# Tuning a minibinder against Cas2

The binder covers a surface of the bacterial CRISPR-associated endonuclease Cas2 where helices meet strands, and where nonpolar side chains lie among charged ones. It is an 82-residue minibinder that meets this surface with its first helix, its second strand and nearby loops.

Target sequence: MGKLPDSKKKKVTNFILLALEKSIDGYVRYDDLIHKPKYYAWGSSWDYPLKKVSLAKALQRLRKGGFIELIDDKELMLRLTDKGKEKAILAQLQYSEKKWDGKYRIVIFDIPEKRRAARDLLRHNLKSWGFTPWQQSVWVTKKNCTKLLRKYIENIGIEDWVLVIESDNIGR

Starting binder sequence: NLSDYYRVVIAHIWVWDFKEEKYKPYVIKFYEDEDDDDPLDEESAYEYGRIWATLIYDYNNGTYADLEDVDAEIEVEIIDLN

Every complex here is a model, and every binding outcome is a prediction drawn from those models, not a measurement. Each design is compared with its parent, the best design up to that point. Replacements are always in the binder.

## 1. Y26F

In a word, the prediction for Y26F is neutral. Binder Y26, on the second strand, rests against target D73 and hydrogen bonds to it. Phenylalanine keeps the ring contact but has no hydroxyl for the bond, which suggests that the bond adds little. Y26 stays.

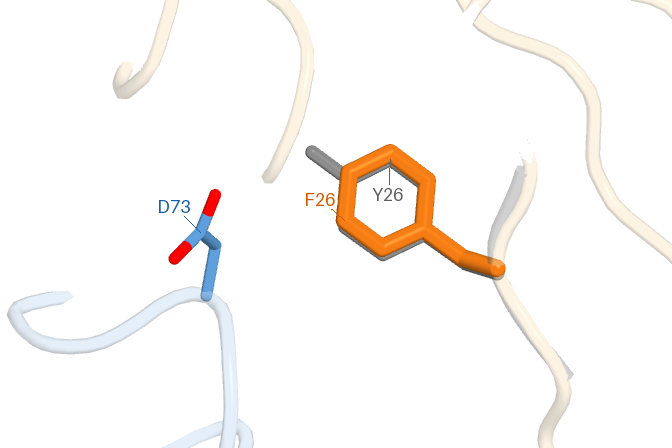
Y26F beside target D73, with the old side chain in gray, the new one in orange and the target in blue. Each close-up shows one of several predicted models, with close polar atoms joined by dashes; some don't hold up in repeat predictions, and the text doesn't count them.

## 2. D58Y

The D58Y design is assessed next, and its predicted binding is weaker than the parent's. On the binder helix, D58 forms a salt bridge with target R63. Tyrosine removes the negative charge, a likely cause of the decline, though the new complex is too uncertain to show where the ring goes. D58 is kept.

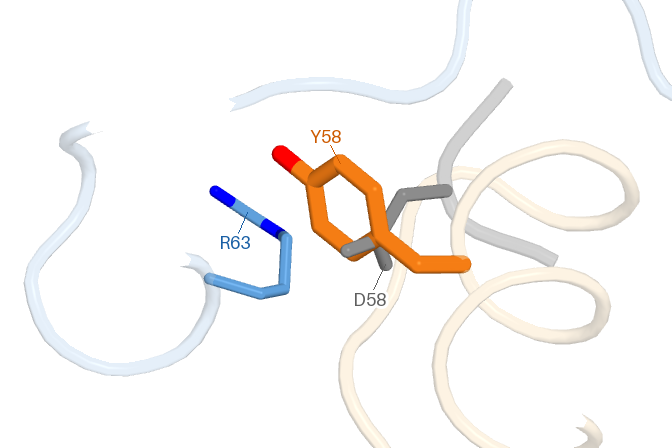
D58Y with target R63.

## 3. D38P

The D38P design shows essentially unchanged predicted binding. Binder loop residue D38 touches target K51 and hydrogen bonds with target K52. Proline loses those bonds and only grazes K51, but binder D36 and L40 gain contacts with target K52 and V53, respectively, which may compensate. The parent stands.

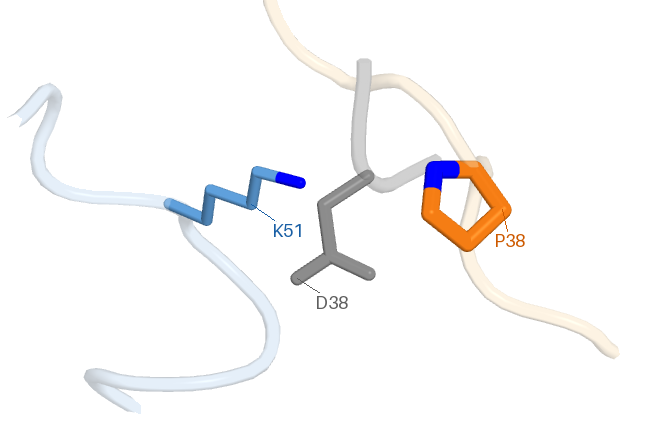
D38P near target K51, with the old binder laid onto the new pose.

## 4. Y48R

In silico, the affinity of the Y48R design falls far below the parent's. Y48, on the binder helix, nestles among target Y30, I34, K52 and A56 and hydrogen bonds to the backbone of the last two. Arginine cannot be placed reliably, but a positive charge probably suits this largely nonpolar site poorly, especially beside a lysine. The replacement is dropped.

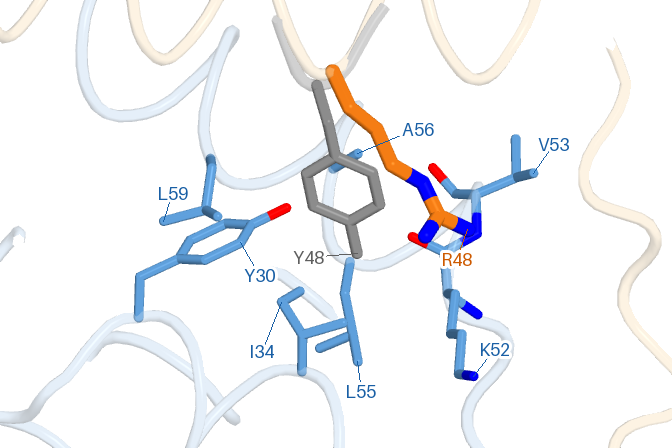
Y48R among target residues including Y30, I34, K52 and A56.

## 5. Y64T

Summary for Y64T: a neutral change in predicted binding. Binder Y64 lies in a loop against target G66, whereas threonine just brushes target R63. The large ring appears to contribute little here, and the parent is unchanged.

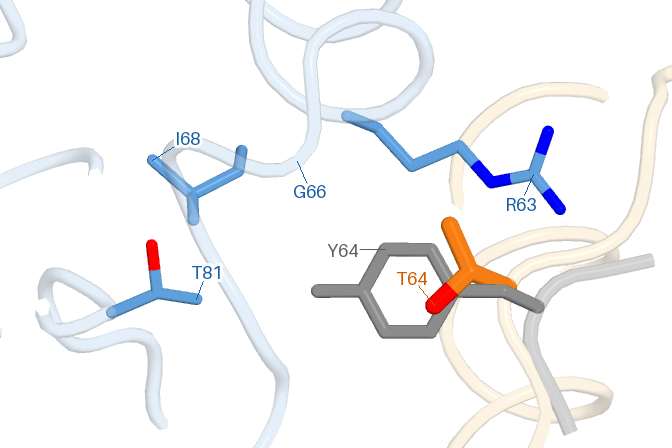
Y64T with target R63, G66, I68 and T81.

## 6. L67E

One word covers the computed effect of L67E: neutral. Binder loop residue L67 leans on target Q60, and glutamate hydrogen bonds to it instead. Glutamine offers both methylene groups and a polar amide, so this may be an even trade. L67 stays.

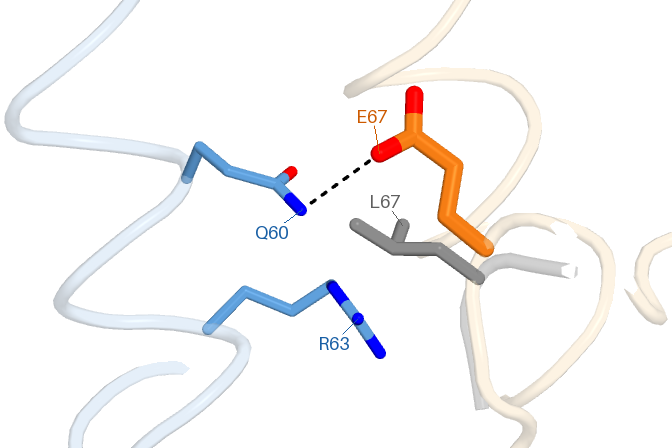
L67E beside target Q60 and R63.

## 7. F30Y and Y31F

Here the design pairs F30Y with Y31F, and its modelled binding is on par with the parent's. On the binder's second strand, the ring at position 30 shifts its contact from target Y30 to target H35, while position 31 loses its backbone hydrogen bond to H35. Binder W52 also loses touch with target L70 and L78. The contacts do not explain why these losses cost so little. Neither replacement is kept.

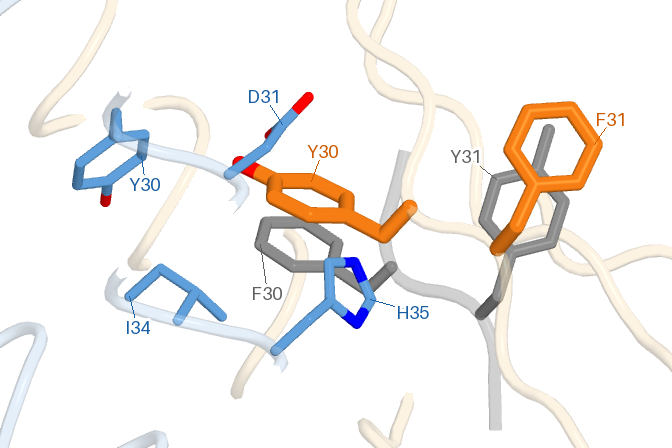
Binder replacements F30Y and Y31F with target Y30, D31, I34 and H35.

## 8. Y31Q and D38Q

The design with Y31Q and D38Q shows reduced predicted binding. In the parent, the backbone of strand residue Y31 hydrogen bonds to target H35, and loop residue D38 engages target K51 and K52. No dependable arrangement emerges for the glutamines. Both positions tolerate other replacements in designs 3 and 7, so the loss could stem from either glutamine or from the pair. Both are dropped.

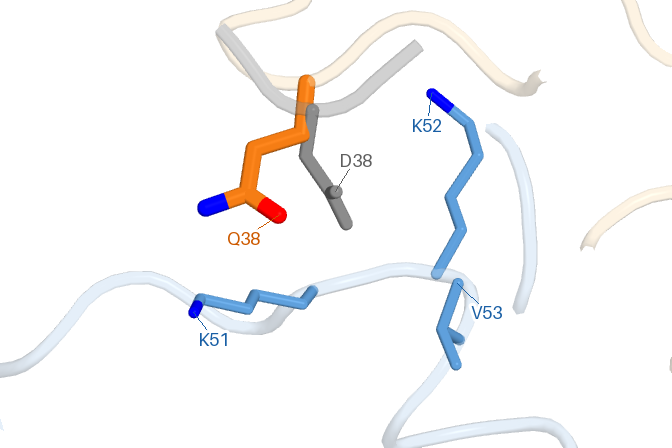
D38Q with target K51, K52 and V53.

## 9. F30M

In silico, the F30M design's affinity is level with the parent's. Binder F30 sits against target Y30, which the flexible methionine scarcely reaches. This strand position seems not to need an aromatic ring, but with nothing gained, F30 remains.

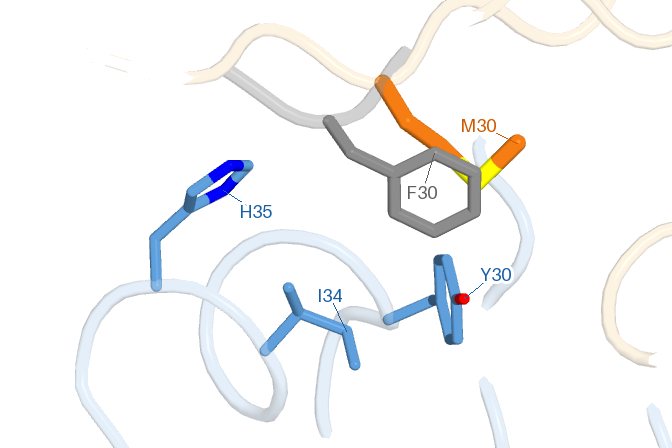
F30M near target Y30, I34 and H35.

## 10. W52A

Summary for W52A: a predicted improvement. W52, on the binder helix, touches target Y30, L70, L76 and L78, and alanine retains only Y30. Binder F30 and Y64 lose contacts too. However, binder Y48 gains a backbone hydrogen bond to target Y30, and binder I51 now meets that tyrosine as well.

A plausible reading is that tryptophan crowds the site, and that removing it lets the helix settle around target Y30. A side chain can touch many residues without fitting well. This design becomes the parent.

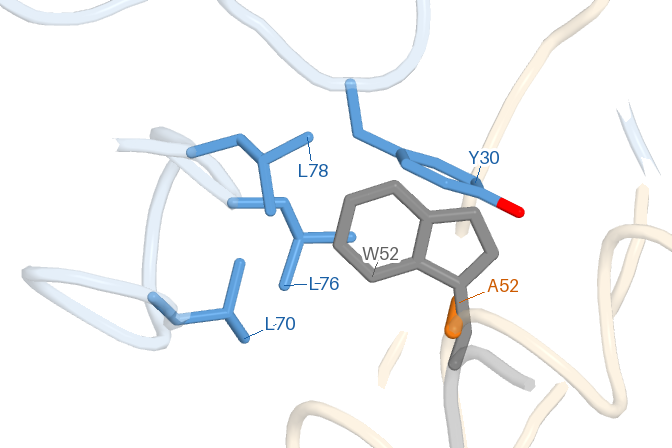
W52A with target Y30, L70, L76 and L78.

## 11. T54A

If I had to sum up the prediction for T54A in a word, it would be better. Threonine and alanine both lie against target R63 from this binder helix position, so the contacts do not explain the gain. Alanine favors a helix more than the beta-branched threonine does, which may help. T54A joins W52A in the parent.

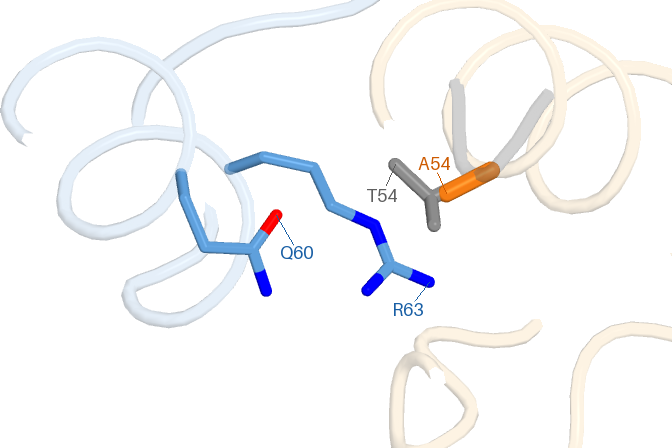
T54A beside target Q60 and R63.

## 12. A65W

The design assessed here is A65W, and its expected binding is about equal to the parent's. Binder loop position 65 hydrogen bonds to target R63 through its backbone both before and after. That bond needs no particular side chain, and the indole finds no new contact. A65 stays.

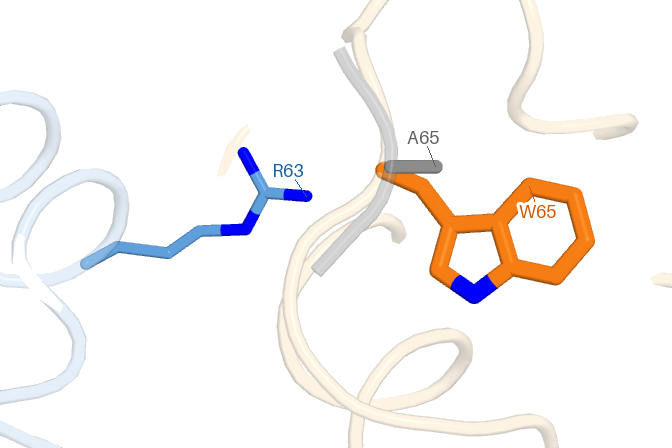
A65W with target R63.

## 13. Y48I and L55F

The design with Y48I and L55F shows improved predicted binding. Both sit on the binder helix. Isoleucine at 48 keeps the contacts with target Y30, I34 and K52 and the backbone hydrogen bond to Y30. It gives up target A56 and L59, along with tyrosine's hydrogen bonds to the target backbone.

In the parent, binder L55 touches target Y30, R63, I68, L70 and L78. Phenylalanine holds all of these and reaches target L59, while binder A52 gains a backbone hydrogen bond to target Y30. The larger ring may fill this mostly nonpolar patch more fully, but neither replacement is tested alone, so the credit belongs to the pair. Both are carried forward.

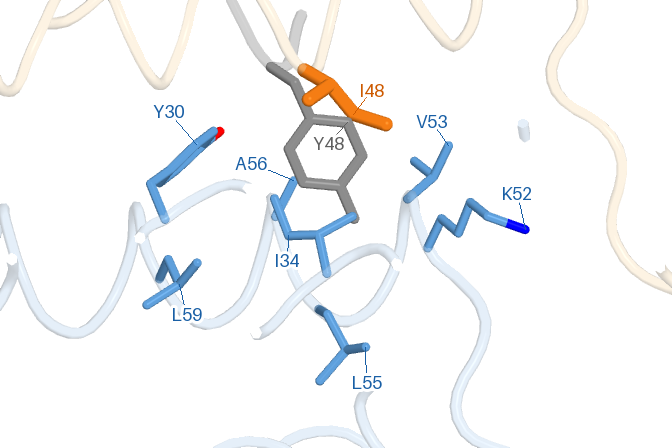
Y48I among target residues including Y30, I34, K52, A56 and L59.

## 14. Y64S

In silico, the Y64S design's affinity roughly matches the parent's. In this parent, binder Y64 rests on target R63 and K64, whereas serine makes no lasting contact. As with threonine, the loop seems able to spare the ring. The parent keeps Y64.

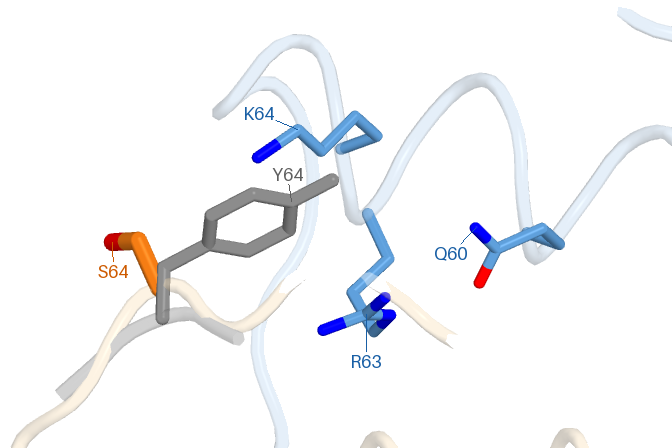
Y64S near target Q60, R63 and K64.

## 15. L40E and I51S

Summary for L40E with I51S: a predicted setback. Glutamate at binder loop position 40 keeps leucine's contact with target K52 and adds a salt bridge. On the binder helix, I51 lies against target Y30, A56 and Q60, and serine forms hydrogen bonds with those same residues.

Polar groups must shed water to pair at an interface, so the new bonds may not repay the loss of nonpolar bulk. Either replacement could be responsible, and neither is kept.

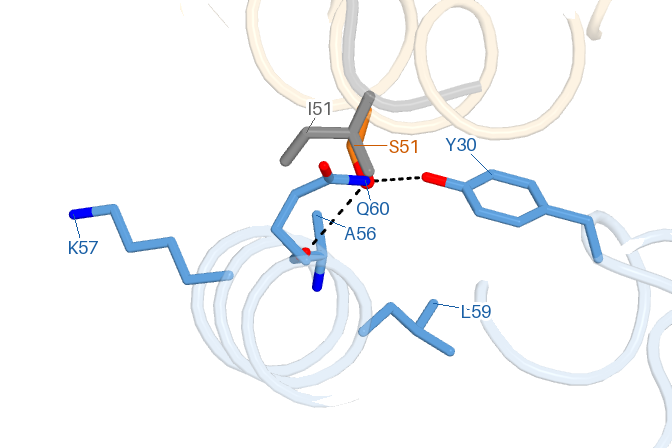
I51S with target Y30, A56, K57, L59 and Q60.

## 16. D36E and F55S

In a word, the prediction for D36E with F55S is worse. Binder loop position 36 keeps its salt bridge with target K52. On the helix, serine at 55 retains only target L70 from the broad patch that phenylalanine covers, and binder I48 and I51 no longer lie against target Y30. Losing the ring is the likelier cause, although D36E is not tested separately. The parent stands.

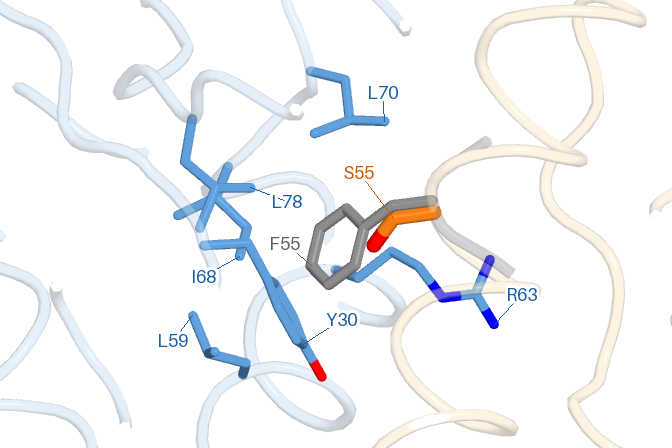
F55S with target Y30, L59, R63, I68, L70 and L78.

## What Cas2 wants from a binder

The best overall is design 13, which carries Y48I, W52A, T54A and L55F and is predicted to bind far better than the starting binder.

Final binder sequence: NLSDYYRVVIAHIWVWDFKEEKYKPYVIKFYEDEDDDDPLDEESAYEIGRIAAAFIYDYNNGTYADLEDVDAEIEVEIIDLN

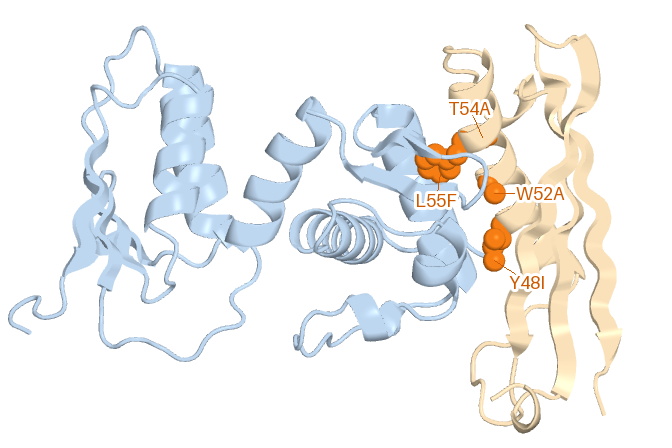
The whole final complex, with the target in pale blue, the binder in pale orange and side chains that differ from the start as orange spheres.

The predictions favor a binder helix that fits closely around target Y30 and the nearby nonpolar residues. In the binder, that means alanine at 52 and 54, and isoleucine at 48 together with phenylalanine at 55. A nonpolar side chain also appears preferable at 51, although the evidence there, as at 55, comes from paired replacements.

Around this core, the models favor complementary charges, most clearly binder D58 opposite target R63. Binder K24, D36 and E47 also pair with target D73, K52 and K57, respectively, but their individual worth is untested. Binder positions 26, 30, 64, 65 and 67 accept the replacements tried with little predicted effect.

The predictions argue against arginine at binder position 48, tryptophan at 52 and tyrosine in place of the acid at 58. They also disfavor glutamines at 31 and 38 together, and the combinations that put serine at 51 or 55, even where new hydrogen bonds form.